Engineer: The target is a GIY-YIG domain-containing protein from Alphaproteobacteria: MSRRFPFIAVYMMSSRPGGPLYTGVTADLNRRIYEHQSGLADGFTRKYNCKMLVWYEMHDLMGAAIQREKRIKKYPRRWKVNLIEAMNPEWRDLSETLWHN

The starting binder is a nanobody, numbered sequentially along its chain: DVQLVESGGGLVQPGGSLRLSCAASGRTDSIRVMGWFRQAPGKEREFIGAIYLSHEKYYYAVSEKGRFTISRDNSKNTLYLQMNSLRPEDTAVYYCAASSRGMVNMGTGGFEYWGQGTLVTVSS

The two are predicted to dock like this:
């Protein structure tokens, strides 16, 4: 558990700027993004080819992350887009920023 | 309250290295996350990387691709940014930031405390 220094995050995936949005939560963001990009994740992201990480929020507690993810899932699309554009206005694929030390 | 003071900025030639320091003081027991940002003239503030202090997990932005390394001393009150293979586009004011909350992201206001910044100029 703690020996793997988890990368706890709430995140959003999309297929393109302004595209469909998937909201998720994970204890290991790097592994989870790999799963999405490799087609190994099921459901929405596979159906809509959502392989770009467009937003994430790092957390130190998994329980808080889960609660945050549940809230964000219920946001209107405009609020989700506001979150993305506050940190990633060009909708770049942020998976290239994920590097563990 | 928490005060953050950056140091170590200056003029460096392309290909050079520089180590920035951020000393935290005040109510440092409340800090859960520390990080580095930078802002080049006319550009948006850019996330470089961060550490969650409780489990010492480090996170980095893609733009740095192993050139920059975040570390801290054993006192846990000083955060470092080691910058190698510097390029002119790395010229910016570098900011240390901290949060007493367990959630932050690269472009929002999740960081509550900010240092004054230290200027790094990379020029021949």

Analyst: All structures and binding effects here are computed and would need confirming by experiment.

Engineer: The first mutant combines K57V and Y58N in the binder's CDR2. K57 rests against target F5 and P6, while Y58 only grazes target W99, H100 and N101. What does the pair do to the strength of the complex?

Analyst: It is predicted to strengthen it, so this mutant becomes the parent for further mutations. V57 meets target P6 and H100, and N58 forms a backbone hydrogen bond with target N101. That bond may help, though neither mutation can be credited alone.

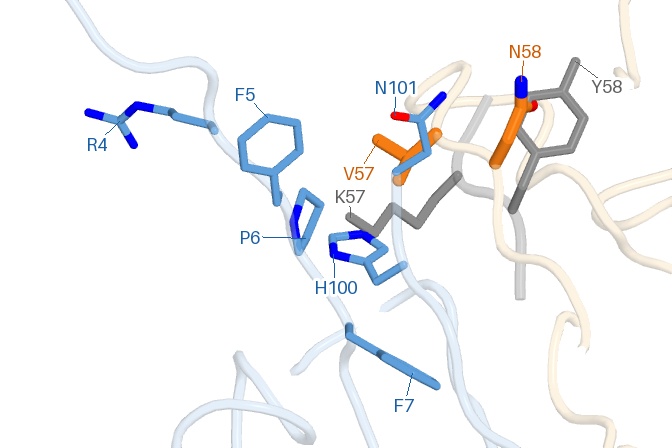
K57V and Y58N near target F5, P6, H100 and N101, with old side chains gray, new ones orange and target residues blue. The close-ups each come from a single predicted structure, whose polar contacts are dashed; the text counts only contacts that most of the models share.

Engineer: Binder Y59 lies against target M58 and H100, and G102 in CDR3 shares a backbone hydrogen bond with target D60. Does Y59F with G102A hurt or help binding?

Analyst: It hurts badly in the prediction, and the parent stays. No reliable bound arrangement emerges, so contacts cannot show whether the lost hydroxyl or the added methyl matters more.

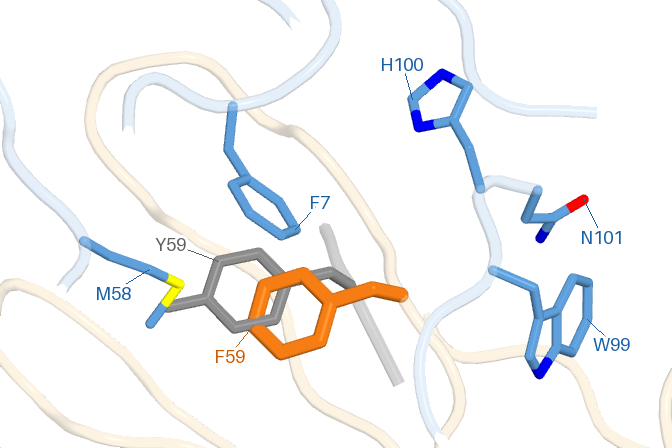
Y59F near target F7, M58 and H100.

Engineer: G102Q alone replaces that glycine bonded to target D60. Is it predicted to improve on the parent?

Analyst: No, it is a large step backward, with no dependable placement on the target. The close backbone approach may favor glycine's small size or its flexibility.

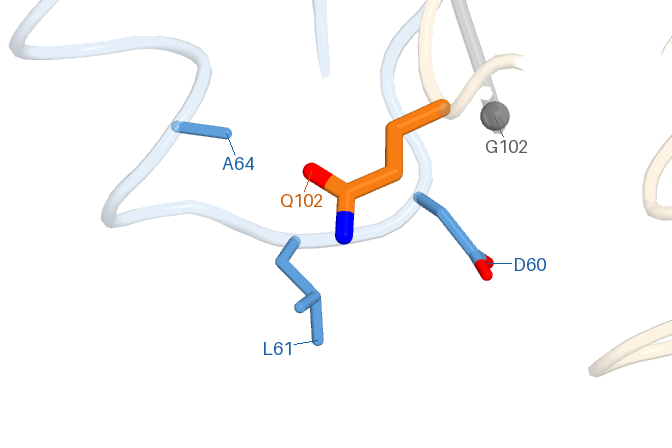
G102Q near target D60, L61 and A64.

Engineer: R32 in CDR1 forms a salt bridge with target D60, and G107 in CDR3 brushes target M87. Estimate whether R32F with G107A improves, impairs or maintains binding.

Analyst: It likely impairs it severely, and the modelled complex is uncertain. Phenylalanine cannot pair with the aspartate's negative charge, a plausible cost, although G107A may contribute.

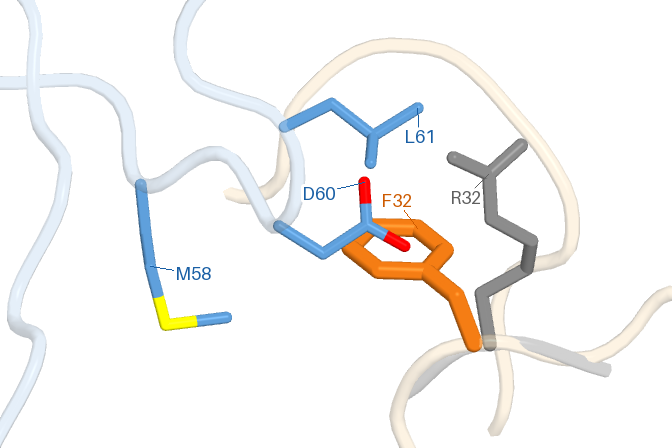
R32F overlaid on the parent's pose, near target M58, D60 and L61.

Engineer: N105 in CDR3 sits against M87 on a target helix. Is binding better after N105S, or not?

Analyst: Not better; it is predicted to be worse. S105 only skims target Y56 and M87, and binder N58 loses its backbone bond to target N101. Serine may be too short to maintain the packing.

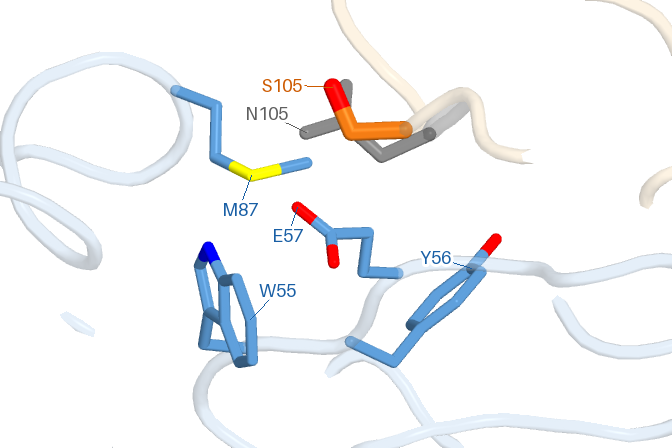
N105S near target Y56 and M87.

Engineer: Y52 in CDR2 contacts target M58 and H59 and hydrogen-bonds to the latter's backbone. What does Y52F do to the strength of the complex?

Analyst: It strengthens the modelled complex and is carried forward. F52 gives up the hydrogen bond but lies across target M58, H59 and D60. The ring seems to be the useful part, perhaps settling better without its hydroxyl.

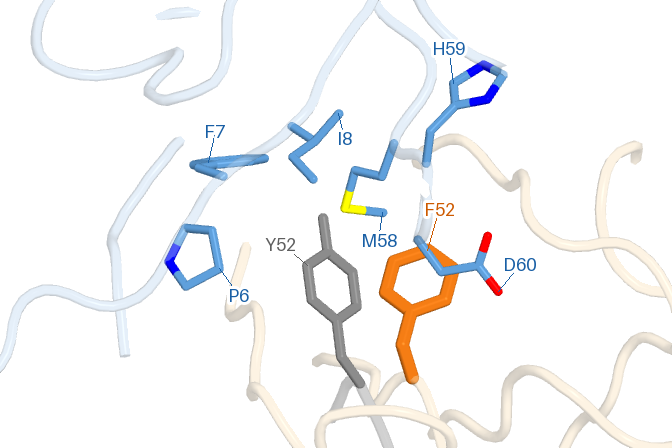
Y52F near target M58, H59 and D60.

Engineer: Nearby, binder H55 leans on target D60. Say whether H55R hurts or helps.

Analyst: It helps predicted binding and joins the parent. R55 keeps that contact, reaches target F5 and hydrogen-bonds to its backbone. Arginine's length probably lets it span both sites, and its positive charge may suit the neighboring aspartate.

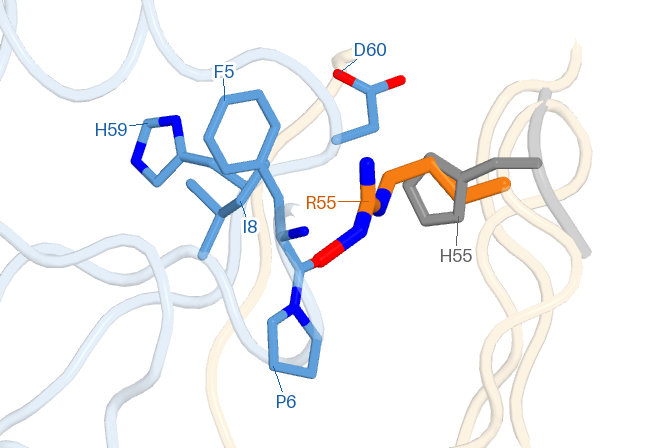
H55R near target F5 and D60.

Engineer: F52K puts lysine in place of the binder ring covering target M58, H59 and D60. Is that an improvement on the parent?

Analyst: No, it is a major predicted setback, without a trustworthy bound structure. A flexible, charged chain is probably a poor substitute for a flat, nonpolar face here.

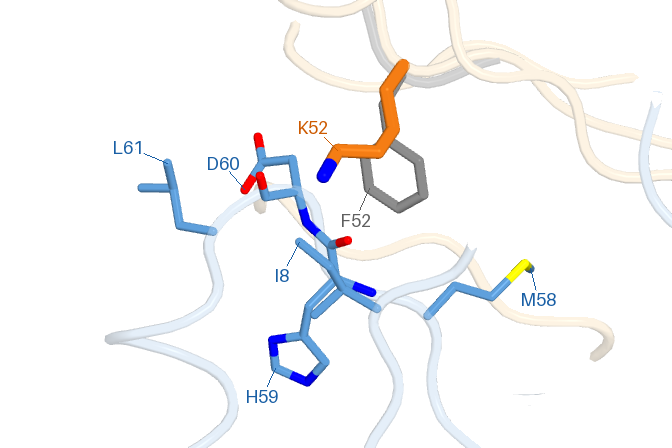
F52K overlaid on the parent's pose, near target M58, H59 and D60.

Engineer: F52N replaces the same ring, together with Y59L. Binder Y59 touches target F7, M58 and H100 and bonds to the backbone of target P6. Would you estimate improved, impaired or maintained binding?

Analyst: Greatly impaired, by the prediction, which cannot place the binder reliably. Removing two aromatic rings around target M58 may strip away too much packing.

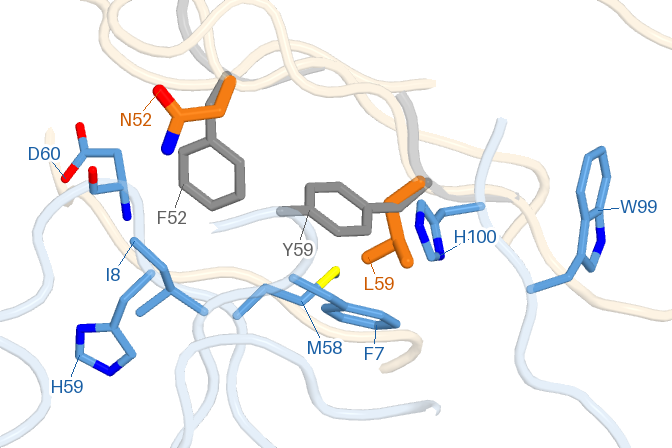
F52N and Y59L overlaid on the parent's pose, near target F7, M58 and H59.

Engineer: F52K now comes with G102R, changing two binder residues that contact target D60. Is binding better, or not?

Analyst: It is computed to be far worse, with no convincing bound arrangement. Adding positive charge near that aspartate apparently cannot make up for losing the ring and the glycine.

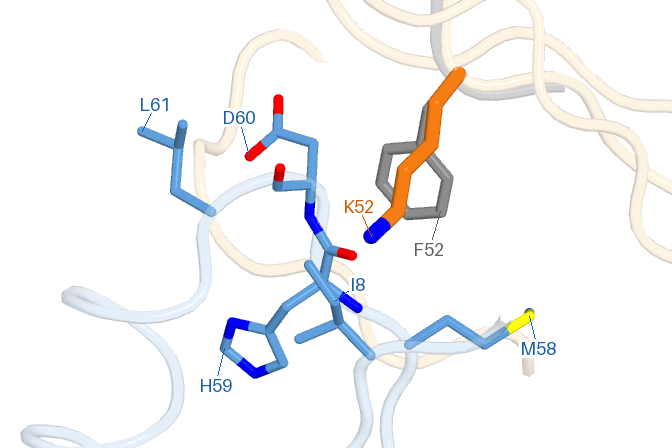
F52K overlaid on the parent's pose, near target I8, M58 and D60.

Engineer: Y59L with G102V changes the tyrosine against target P6, F7, M58 and H100, and the glycine bonded to target D60. What happens to the strength of the complex?

Analyst: It is predicted to fall sharply. L59 retains only target F7. V102 keeps the backbone bond, and binder S54 gains a hydrogen bond to target D60. Lost aromatic packing or strain around the valine could be responsible.

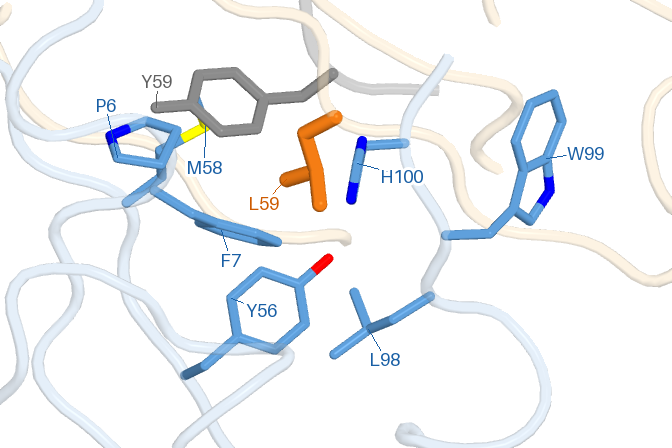
Y59L near target P6, F7, M58 and H100.

Engineer: In the current parent, V57 touches target R3, and M103 in CDR3 lies on target E57 and H59. Does V57K with M103F hurt or help?

Analyst: It helps in the prediction, and both are kept. The restored K57 hydrogen-bonds to target H100 and the backbones of target P6 and N101, while F103 keeps methionine's partners. Binder F47 and Y59 gain contact with target L98, though Y59 loses its bond to target P6. Lysine's bonds, phenylalanine's broader face or both may explain the gain.

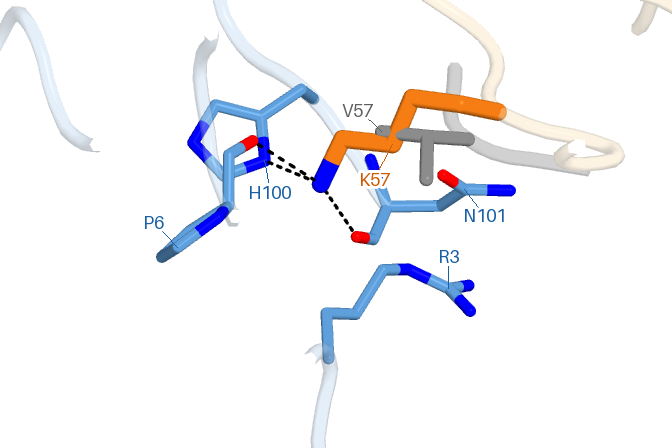
V57K near target R3, P6, H100 and N101.

Engineer: Binder G107 hardly reaches target M87. Is G107L predicted to be an improvement?

Analyst: No, it is a large step backward. L107 does pack against target M87 and L94, but binder K57 loses its bonds to target P6 and H100, and binder F47 leaves target L98. The added bulk may shift the binder at the expense of contacts elsewhere.

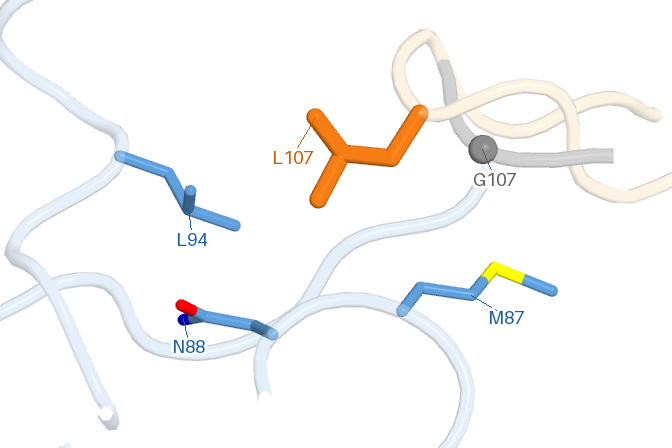
G107L near target M87, N88 and L94.

Engineer: Binder F103 rests on target E57 and H59, and binder N105 on target M87. Estimate the effect of F103A with N105S.

Analyst: Binding is expected to be impaired. A103 keeps the same partners, S105 makes only glancing contacts, and binder K57 again loses its bonds to target P6 and H100. Since N105S alone is unfavorable in an earlier parent, alanine's share is unclear.

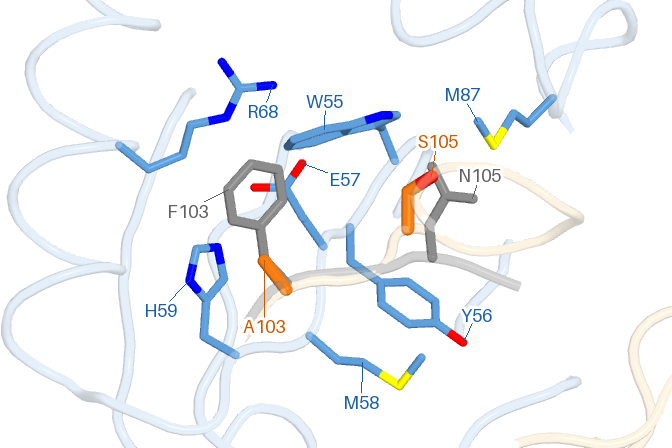
F103A and N105S near target E57, H59 and M87.

Engineer: Binder R55 spans target F5 and D60, and binder G102 bonds to that aspartate's backbone. Is binding better after R55G with G102P?

Analyst: No, it is predicted to be much worse. Both new residues scarcely meet the target, and binder R32 loses its salt bridge. Glycine lacks arginine's reach and proline has no backbone NH to donate, so both could contribute.

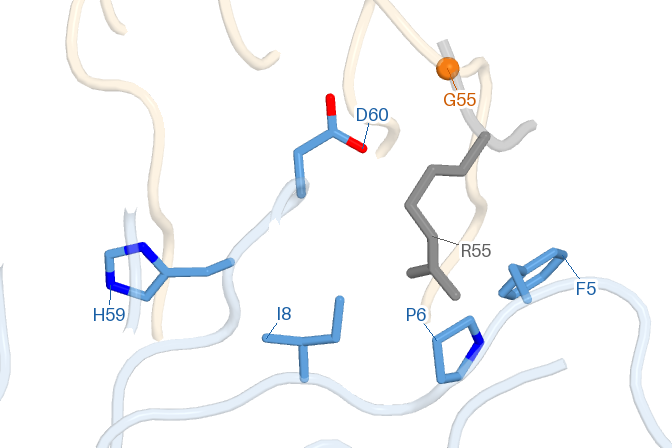
R55G near target F5 and D60.

Engineer: Binder N58 bonds through its backbone to target N101, and binder Y59 contacts target F7, M58, L98 and H100. What does N58S with Y59L do to the complex?

Analyst: It greatly weakens predicted binding. S58 loses those bonds, L59 keeps only target F7 and M58, and binder K57 loses its bonds to target H100 and N101. Together the mutations seem to loosen the hold on the target's C-terminal end.

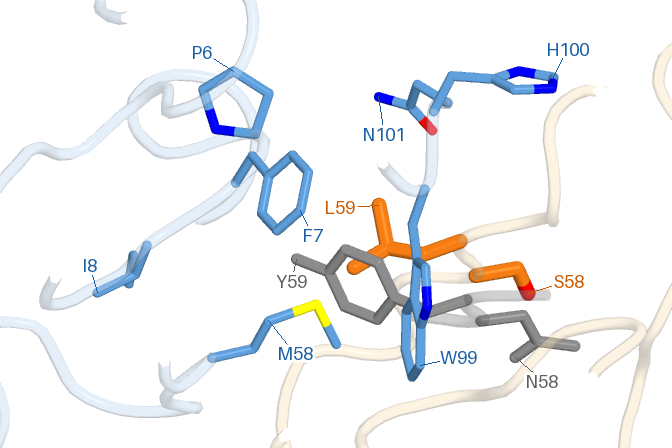
N58S and Y59L near target F7, M58, H100 and N101.

Engineer: Which design comes out best overall?

Analyst: The one carrying Y52F, H55R, Y58N and M103F, with lysine back at 57, is predicted to bind far better than the start, with a confidently modelled interface: DVQLVESGGGLVQPGGSLRLSCAASGRTDSIRVMGWFRQAPGKEREFIGAIFLSREKNYYAVSEKGRFTISRDNSKNTLYLQMNSLRPEDTAVYYCAASSRGFVNMGTGGFEYWGQGTLVTVSS

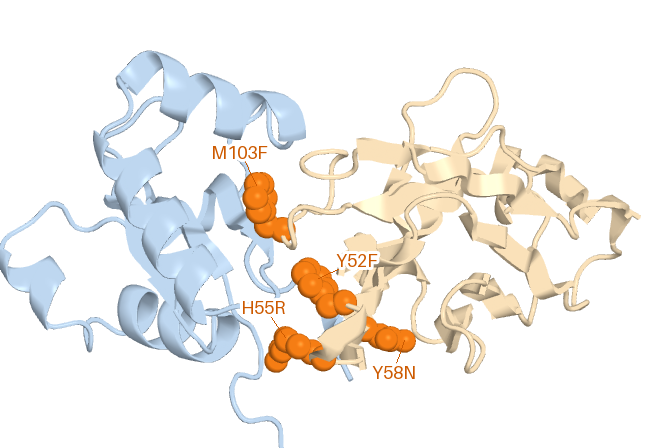
The final complex, with the target pale blue, the binder pale orange and side chains that differ from the start as orange spheres.

Engineer: What does this target want from a binder?

Analyst: The predictions favor backbone pairing along two stretches. Binder N58, Y60 and V62 pair with target N101, W99 and T97, while binder G102 and V104 pair with target D60 and M58.

Around target M58 and H59, they favor aromatic binder side chains: phenylalanine at 52 most clearly, with Y59 and F103 supported only by paired mutations. Long, positive binder residues supply polar contacts, with R32 at target D60, R55 at target F5, and K57 at the target's C-terminus. Against target M87, binder position 105 does better with asparagine than serine.

On the binder, the predictions argue against losing the ring at 52, adding leucine's bulk at 107, or replacing G102. Mutants that change R32 or Y59 also fare badly, though each carries a second mutation.